# Mutating an antibody against olivetolic acid cyclase

The target is olivetolic acid cyclase f from Cannabis sativa.

Target sequence: MAVKHLIILKFKDEITEAQKEEFFKTYVNLVNIIPAMKDVYWGKDVTQKNKEEGYTHIVEVTFESVETIQDYIIHPAHVGFGDVYRSFWEKLLIFDYTPRK

Starting antibody Fv, numbered sequentially along each of VH and VL: VH: EVQLQESGPSLVKPSQTLSLTCSVTGDSITRHYWSWIRKFPGNKLEYMGYISSEDLKIYHPSLKSRISITRDTSKNQHYLQLSSVTTEDTATYYCANGDGYYWGEGTLVTVSA VL: DIVLTQSPATLSVTPGDSVSLSCRASQSVKIGLHWYQQKSHESPRLLIKYAKDSISGIPSRFSGSGSGTDFTLSINSVETEDFGMYFCQQLYTSPLTFGGGTKLEIK

Predicted starting complex, target first:
């Protein structure tokens, strides 16, 4: 069963737009390095209905199953991404679900 | 500048536990993931495993039953323990940061009766 | 396990020559391939990450190319300091594995 891995994030105030671009370019490229990742999309919040919560961006990754998310979590490229970029975000919200109609 | 230095015994007897320390200066070990790699006689390299900045530990499957990688953030050190060693564990042991930018000098460990 | 086969095993060249070192993977690793140099009595040194990405402080005469199963490290105009061992490493699939190495030596 396909699983959608959602990462909703707020960057720290000092993070520039160029740094955010680097962040997402680097993250998206993980699809070429980590076997478990199938698709990656990201974007900015366009309606801002909960802007007082401060979250501004979303990443969506497709996995074939919950087990393959673990393969991604432990992968050295993902671990290395976190080592470089965890200082960029103020907070994250992670949600994993199997799509239904 | 970030520097890594391995330390520990150069001679270990079969069936004993090999214990090595990697001392890191110039950066905090909480900022990287840290690896142990060994080089056998004949230039064969083996990636033994790593410990993440969040204390996640991943080991080579063939070593999983006898390897332990740990860290002490207050000493800025990380450690390798390999139990039940044999002569086939004779190698030069390196610590490195996960991206491979910084390596220790390596330490030769001989396993011999 | 993914086997990385490096060729040639030994490459004899004169300083100033340009050379290519091959690394072939037993199955696709996409771009998950690093190149290291190890000179005598030294530790490995990262030259190229993710097949082709440059590393700060590494001379521009080193470049990487390839994806999938076939990878090349190129050295334009070899210098005397370049002689030594060269290893590829894949980090696409566990366990992480290294190639057997290519020895670059003076002719």
């Amino acid at each position: 069963m396909a699983v959608k891995h959602l990462i909703i994030l707020k960057f720290k105030d000092e993070i520039t737009e160029a740094q955010k671009e680097e962040f997402f370019k680097t993250y998206v490229n993980l699809v070429n390095i980590i076997p478990a990742m199938k698709d990656v999309y990201w974007g900015k919040d366009v309606t801002q209905k909960n802007k007082e919560e401060g979250y501004t961006h979303i990443v969506e990754v497709t996995f074939e199953s919950v087990e393959t998310i673990q393969d991604y979590i432990i992968h050295p490229a993902h671990v290395g991404f976190g080592d470089v970029y965890r200082s960029f975000w103020e907070k994250l919200l992670i949600f994993d679900y199997t799509p239904r109609k | 500048e970030v520097q890594l230095q391995e330390s520990g015994p150069s001679l270990v007897k079969p069936s004993q536990t090999l214990s090595l320390t990697c001392s890191v200066t110039g950066d905090s070990i909480t900022r990287h993931y840290w690896s142990w790699i060994r080089k056998f006689p004949g230039n064969k390299l083996e990636y033994m495993g790593y410990i993440s900045s969040e204390d996640l530990k991943i080991y080579h499957p063939s070593l999983k039953s006898r390897i332990s990688i740990t860290r002490d953030t207050s000493k800025n050190q990380h450690y390798l323990q390999l139990s039940s060693v044999t002569t086939e564990d004779t190698a030069t042991y390196y610590c490195a940061n996960g991206d491979g930018y910084y390596w220790g000098e390596g330490t030769l460990v001989t396993v011999s009766a | 396990d993914i086997v990385l086969t490096q060729s040639p095993a030994t490459l004899s060249v004169t300083p100033g020559d340009s050379v290519s070192l091959s690394c072939r993977a037993s199955q696709s690793v996409k771009i998950g391939l690093h190149w290291y140099q190890q000179k005598s009595h030294e530790s490995p040194r990262l030259l190229i990450k993710y097949a082709k990405d440059s590393i700060s402080g590494i001379p521009s005469r080193f470049s990487g190319s390839g994806s999938g199963t076939d990878f090349t490290l190129s050295i334009n105009s070899v210098e005397t300091e370049d002689f030594g061992m060269y290893f590829c490493q894949q980090l696409y699939t566990s366990p992480l594995t290294f190639g057997g190495g290519t020895k670059l030596e003076i002719k």

Every structure here is a computer prediction, and every effect on binding is estimated from those models rather than measured.

## 1. VH p.Tyr50Arg

The first candidate carries p.Tyr50Arg in CDR-H2 and is a much poorer predicted binder than the starting design. VH Tyr50 hydrogen-bonds to the backbone of target Ile74 and rests against target Pro76. With arginine, no reliable arrangement of the complex emerges. Arginine can donate hydrogen bonds too, but its flexible, charged chain probably cannot replace a flat ring holding a hydroxyl in position. The starting design remains the incumbent, the best so far and the basis for the next mutation.

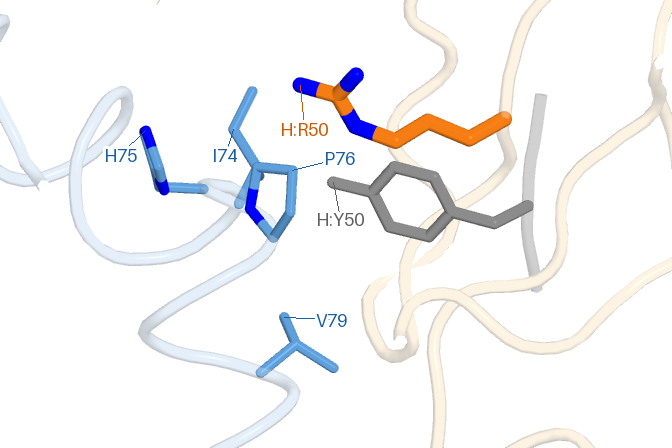
VH p.Tyr50Arg near target Ile74, His75, Pro76 and Val79, with the old side chain gray, the new one orange and target residues blue. Only one of the repeated predictions is pictured each time, with dashes for its possible hydrogen bonds; only those that persist from model to model count as bonds in the text.

## 2. VH p.Tyr33Leu

With p.Tyr33Leu in CDR-H1, predicted binding is essentially unchanged. VH Tyr33 lies across target Pro76, Val79 and Gly80 and makes a backbone hydrogen bond with target Asp83. Leucine keeps only the hydrophobic contacts with Pro76 and Val79. VH Ser53 also loses its hydrogen bonds to target Asp83 and Arg86, and VH Glu54 its salt bridge to Arg86. That these losses cost so little suggests the polar links are dispensable. The incumbent stays.

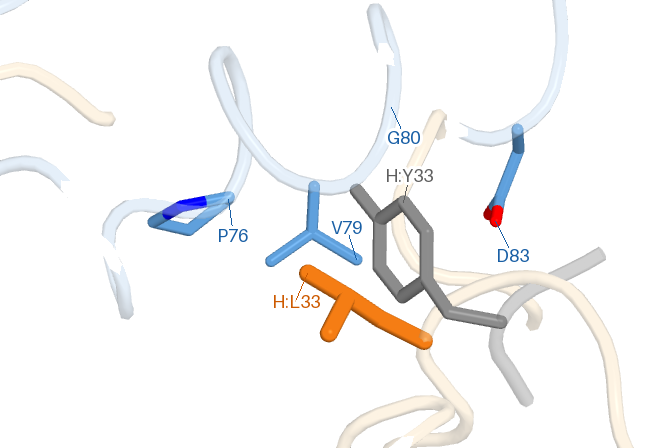
VH p.Tyr33Leu beside target Pro76, Val79, Gly80 and Asp83.

## 3. VL p.Leu91Phe

The mutation p.Leu91Phe, in CDR-L3, weakens predicted binding. VL Leu91 makes a backbone hydrogen bond with target His75, whereas phenylalanine contacts target Pro76 and Ala77 and lacks that bond. The larger ring may shift the loop, gaining nonpolar contact at the expense of a well-placed polar one. Leucine is retained.

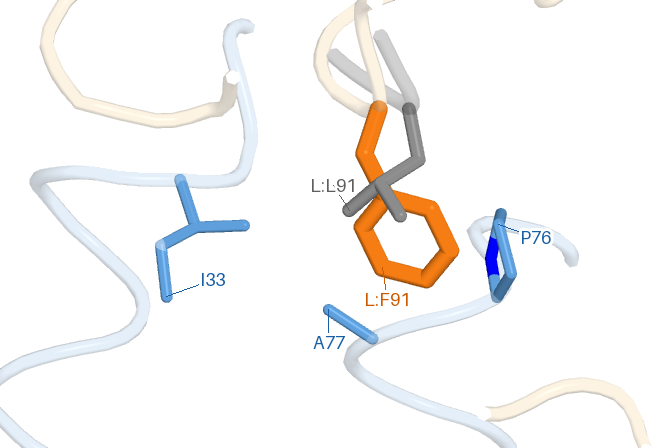
VL p.Leu91Phe with target Ile33, Pro76 and Ala77.

## 4. VH p.His32Arg

Introducing p.His32Arg into CDR-H1 gives a better predicted binder. VH His32 only grazes target Asp83, and arginine makes similarly faint contact with Asp83 and target Arg86. A positive charge near the aspartate could help, but no salt bridge appears and Arg86 is itself positive, so the contacts leave the gain largely unexplained. This candidate becomes the incumbent.

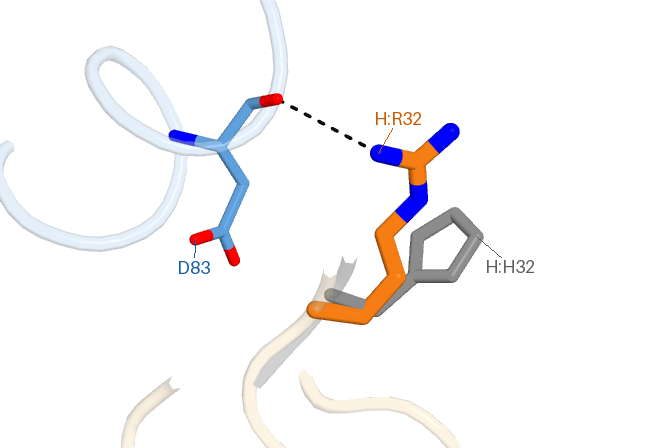
VH p.His32Arg near target Asp83.

## 5. VH p.Ser52Tyr

Predicted binding is weaker with p.Ser52Tyr in CDR-H2. VH Ser52 scarcely reaches target Val79, while tyrosine sits against it and adds a hydrogen bond to target Arg86. However, VH Tyr33 loses its contact with target Gly80 and its backbone hydrogen bond with target Asp83. The bulky new ring probably disturbs its neighbour's fit, a reminder to look beyond the mutated residue. The incumbent is unchanged.

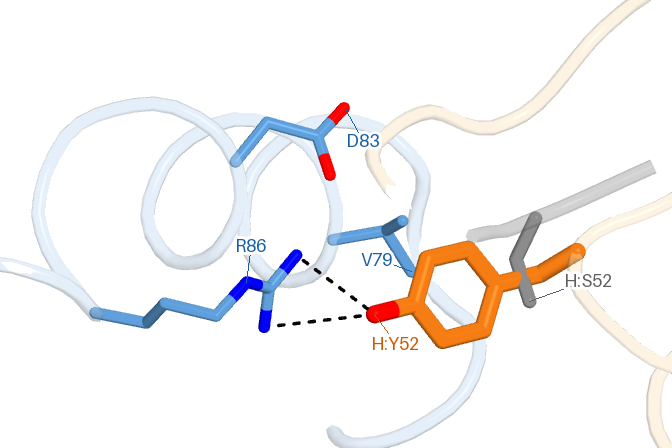
VH p.Ser52Tyr among target Val79, Asp83 and Arg86.

## 6. VL p.Thr93Val

The candidate with p.Thr93Val in CDR-L3 matches the incumbent in predicted binding. Both the threonine and the valine merely brush target Pro35. They have nearly the same shape, and exchanging a hydroxyl for a methyl seems to matter little at this edge of the interface. The mutation is not carried forward.

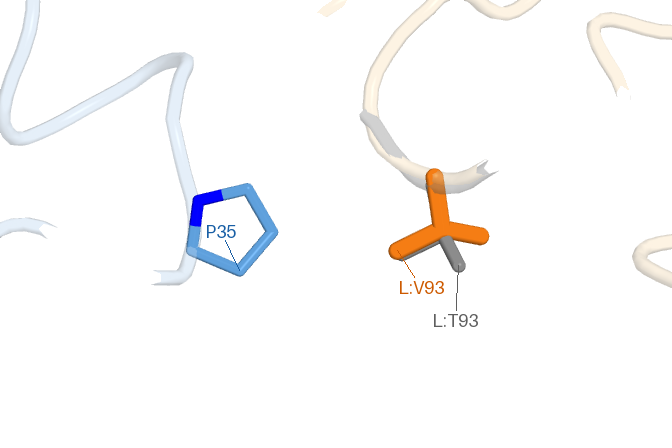
VL p.Thr93Val next to target Pro35.

## 7. VH p.Tyr33Val

Placing p.Tyr33Val in CDR-H1 makes predicted binding far weaker. VH Tyr33 spans the target helix from Pro76 to Asp83, but with valine the model cannot place the antibody with any certainty. Leucine was tolerated here in the starting design, so an aromatic ring is not indispensable. Valine, shorter and branched close to the backbone, may fail to reach target Pro76 and Val79. Tyrosine stays.

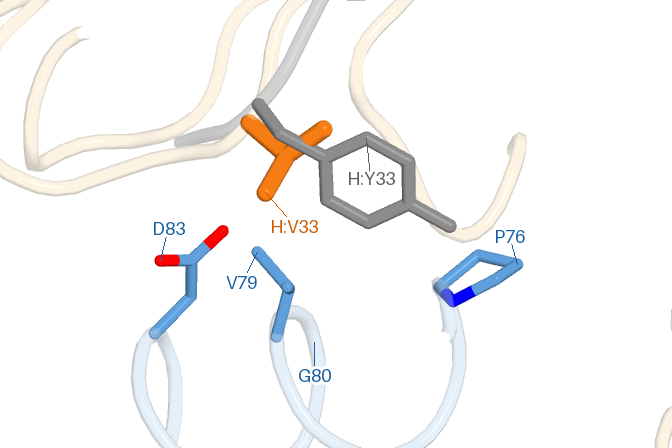
VH p.Tyr33Val facing target Pro76, Val79, Gly80 and Asp83.

## 8. VL p.Tyr92Asn

In CDR-L3, p.Tyr92Asn produces a much poorer predicted binder. VL Tyr92 lies against target Ile33 and Pro35 and forms a backbone hydrogen bond with target His75, linking two stretches of the target chain. The asparagine version yields no dependable model of the complex. A small polar amide probably cannot cover the nonpolar surface that the ring does. The incumbent holds.

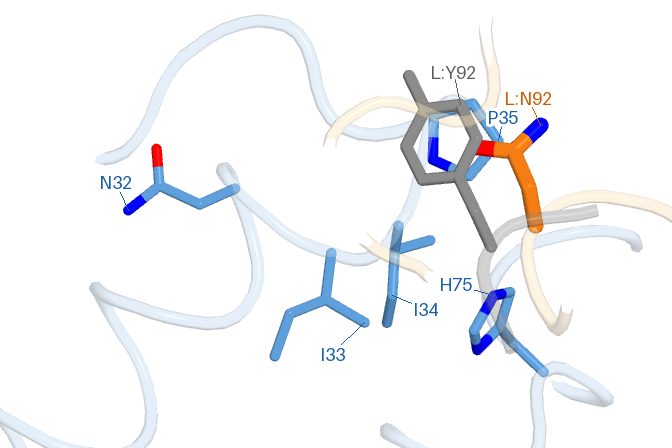
VL p.Tyr92Asn with target Asn32, Ile33, Ile34, Pro35 and His75.

## 9. VH p.Asp99Tyr

This candidate has p.Asp99Tyr in CDR-H3, and its predicted binding is weaker. VH Asp99 makes only glancing contact with target Gly80, and tyrosine, despite its size, finds no consistent partner on the target. So small a contact change does not explain the decline, although an effect on the shape of this short loop is possible. Aspartate is kept.

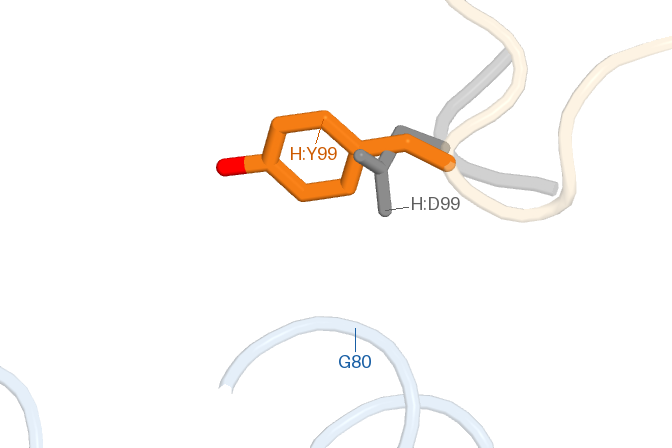
VH p.Asp99Tyr near target Gly80.

## 10. VL p.Gly32Arg

Predicted binding is far weaker after p.Gly32Arg in CDR-L1. VL Gly32 just skims target Asn32, and with arginine the binding mode becomes uncertain. Having no side chain, glycine allows close approach and unusual backbone angles, either of which a long, charged residue could spoil. A position with little contact is not necessarily free space. The mutation is discarded.

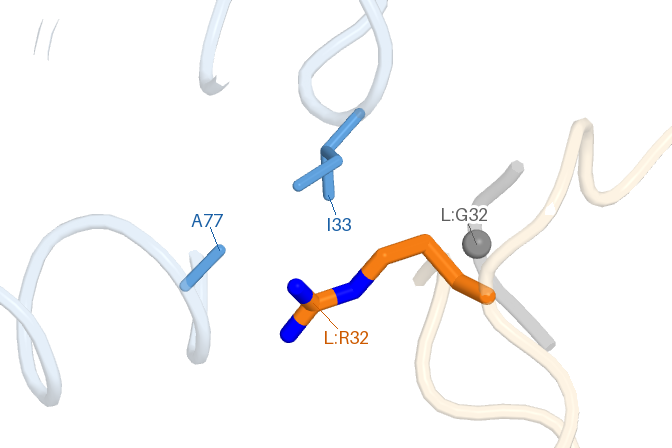
VL p.Gly32Arg beside target Ile33 and Ala77.

## 11. VH p.Tyr50Asn

The CDR-H2 mutation p.Tyr50Asn gives a much poorer predicted binder. In the incumbent, VH Tyr50 hydrogen-bonds to the backbone of target Ile74, while with asparagine the model settles on no convincing complex. Both a long and a short hydrogen-bond donor have now fared badly here, suggesting that the position depends on tyrosine's particular reach and rigid shape. The incumbent keeps it.

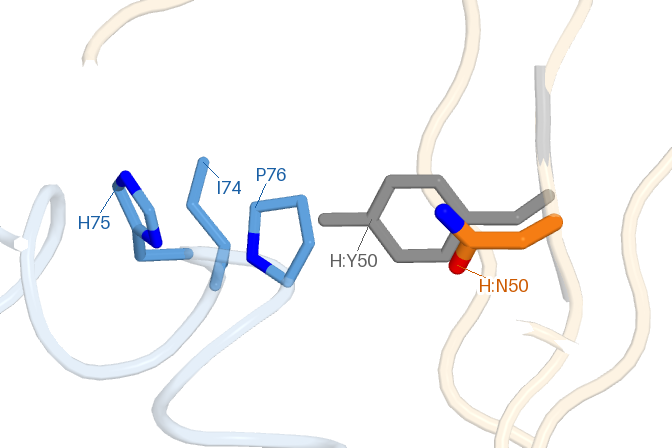
VH p.Tyr50Asn near target Ile74, His75 and Pro76.

## 12. VH p.Tyr33Met

With p.Tyr33Met in CDR-H1, the antibody is a poorer predicted binder. Methionine preserves tyrosine's contacts with target Pro76 and Val79 and the backbone hydrogen bond with target Asp83, losing only target Gly80. Leucine also lost Gly80, without penalty, so that contact alone does not explain the result. Methionine's flexibility may play a part, though leucine was tested before VH Arg32 was present. The incumbent stands.

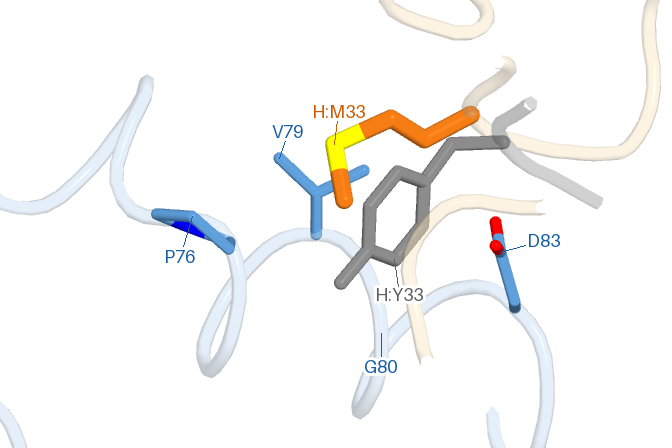
VH p.Tyr33Met against target Pro76, Val79, Gly80 and Asp83.

## 13. VL p.Ile31Pro

Putting p.Ile31Pro into CDR-L1 greatly weakens predicted binding. In the incumbent, VL Ile31 touches target Asn32 and Ile33, and its backbone hydrogen-bonds to the backbone of Asn32. The proline version has no trustworthy bound position. Proline lacks an amide hydrogen and restricts backbone angles, so it probably breaks that pairing or reshapes the loop. It is not adopted.

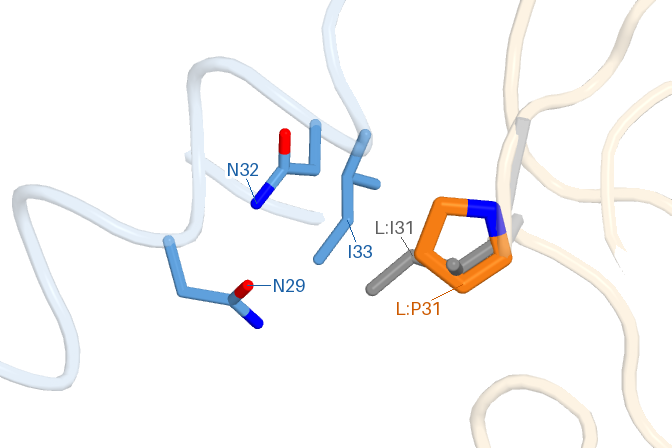
VL p.Ile31Pro with target Asn29, Asn32 and Ile33.

## 14. VL p.Tyr50Glu

The mutation p.Tyr50Glu, in CDR-L2, leaves predicted binding about the same. Like the tyrosine, glutamate rests against target Ile33, and it adds a hydrogen bond to target Asn29. VL Leu91 also gains contact with Ile33. These additions may simply offset the loss of the ring and the cost of drawing a charge out of water. The incumbent is retained.

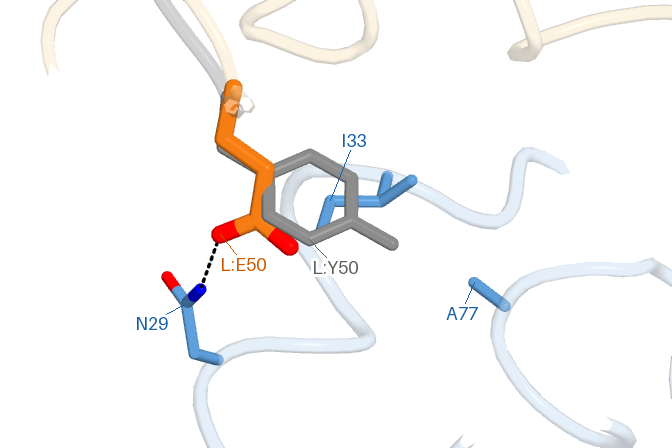
VL p.Tyr50Glu alongside target Asn29, Ile33 and Ala77.

## 15. VL p.Tyr92Lys

A candidate bearing p.Tyr92Lys in CDR-L3 is a far poorer predicted binder. VL Tyr92 contacts target Ile33, Pro35 and His75, but with lysine no credible interface is modelled. Lysine has the length that asparagine lacks, so reach alone seems insufficient. Both results fit a need for a broad, uncharged face against target Ile33 and Pro35. Tyrosine remains.

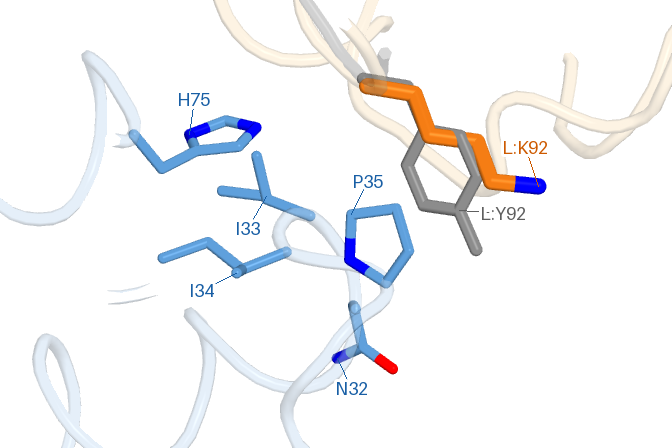
VL p.Tyr92Lys among target Asn32, Ile33, Ile34, Pro35 and His75.

## 16. VL p.Ile31Gln

Predicted binding is stronger with p.Ile31Gln in CDR-L1. Glutamine keeps isoleucine's contact with target Asn32 and the hydrogen bond between their backbones, while giving up target Ile33. No new contact accounts for the gain, though a polar amide may suit the surroundings of Asn32 better than a hydrocarbon does. Together with the proline result, this suggests that the backbone pairing matters more than hydrophobicity here. This candidate is the new incumbent.

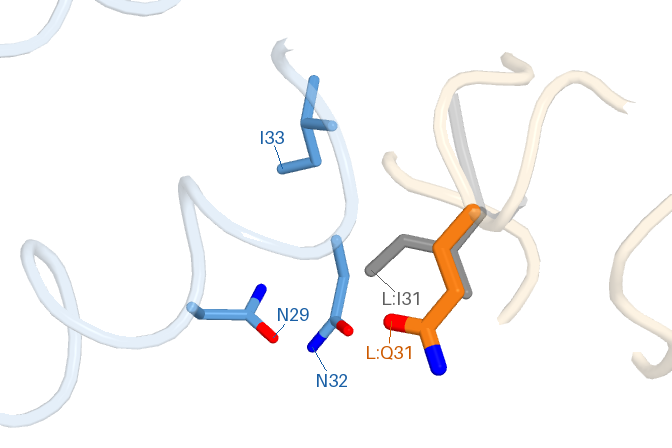
VL p.Ile31Gln near target Asn29, Asn32 and Ile33.

## 17. VL p.Tyr92Asn

Tried again in CDR-L3, now alongside VL Gln31, p.Tyr92Asn makes predicted binding far weaker. VL Tyr92 still covers target Ile33 and Pro35 and makes its backbone hydrogen bond with target His75, and asparagine again leaves the complex poorly defined. The change in CDR-L1 apparently does not relieve the dependence on this ring. The incumbent stays.

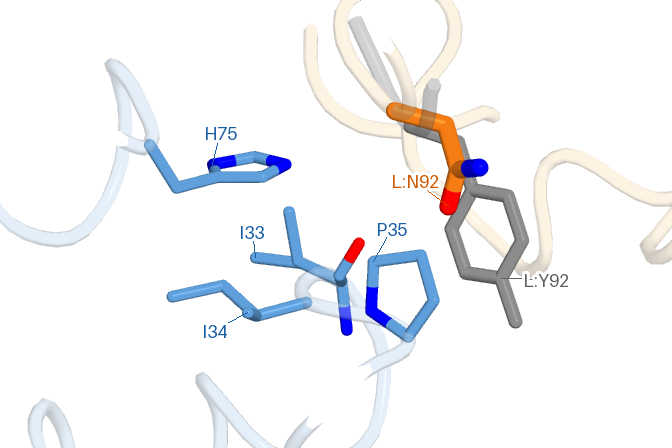
VL p.Tyr92Asn beside target Ile33, Ile34, Pro35 and His75.

## 18. VH p.Ser52Thr

With p.Ser52Thr in CDR-H2, the candidate is a better predicted binder. Serine's marginal contact with target Val79 becomes a snug one with threonine. VH Tyr50 also regains contact with target Pro76, while VH Leu56 loses target Ile74. The added methyl probably fills a small gap without the disturbance that tyrosine caused here. This candidate takes over as the incumbent.

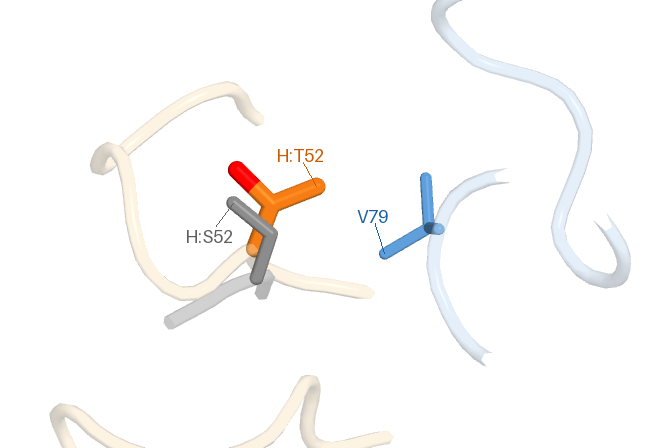
VH p.Ser52Thr next to target Val79.

## The final design

The best design overall combines VH p.His32Arg, VL p.Ile31Gln and VH p.Ser52Thr. It is a much better predicted binder than the starting antibody, and its interface is modelled with confidence.

Final sequence: VH: EVQLQESGPSLVKPSQTLSLTCSVTGDSITRRYWSWIRKFPGNKLEYMGYITSEDLKIYHPSLKSRISITRDTSKNQHYLQLSSVTTEDTATYYCANGDGYYWGEGTLVTVSA VL: DIVLTQSPATLSVTPGDSVSLSCRASQSVKQGLHWYQQKSHESPRLLIKYAKDSISGIPSRFSGSGSGTDFTLSINSVETEDFGMYFCQQLYTSPLTFGGGTKLEIK

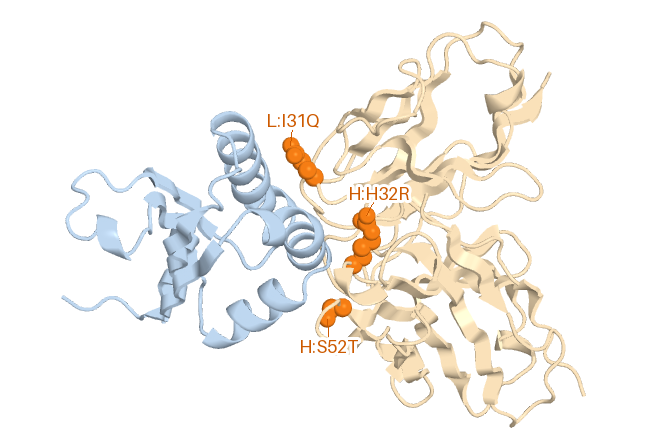
The whole final complex, with the target pale blue, the binder pale orange and side chains that differ from the start shown as orange spheres.

## What this target wants from a binder

The predictions favor a binder that covers two neighbouring patches of the target, Ile74 to Arg86 and Asn32 to Pro35, with close nonpolar contact and hydrogen bonds involving backbone atoms.

On the first patch, they favor tyrosine at VH 50, bonding to the backbone of target Ile74 and touching Pro76. VH 33 needs a large nonpolar surface over target Pro76 and Val79, best supplied by tyrosine, with leucine tolerated in the starting design. A compact threonine suits VH 52 beside target Val79, and leucine at VL 91 preserves the bond to target His75. VH Ile58 and VL Leu96 also contact this patch but were not varied.

On the second, they favor tyrosine at VL 92 over target Ile33 and Pro35, glycine at VL 32, and glutamine at VL 31, its backbone paired with target Asn32. VL 50 and VL 93 accept the substitutions tried. Arginine at VH 32 and aspartate at VH 99 are preferred, for reasons their contacts leave unclear.

The predictions argue against polar or charged replacements for VH Tyr50 and VL Tyr92, valine or methionine at VH 33, proline at VL 31, and bulky side chains at VH 52, VH 99, VL 32 and VL 91. Throughout, they favor preserving the fit of neighbouring residues over simply adding contacts.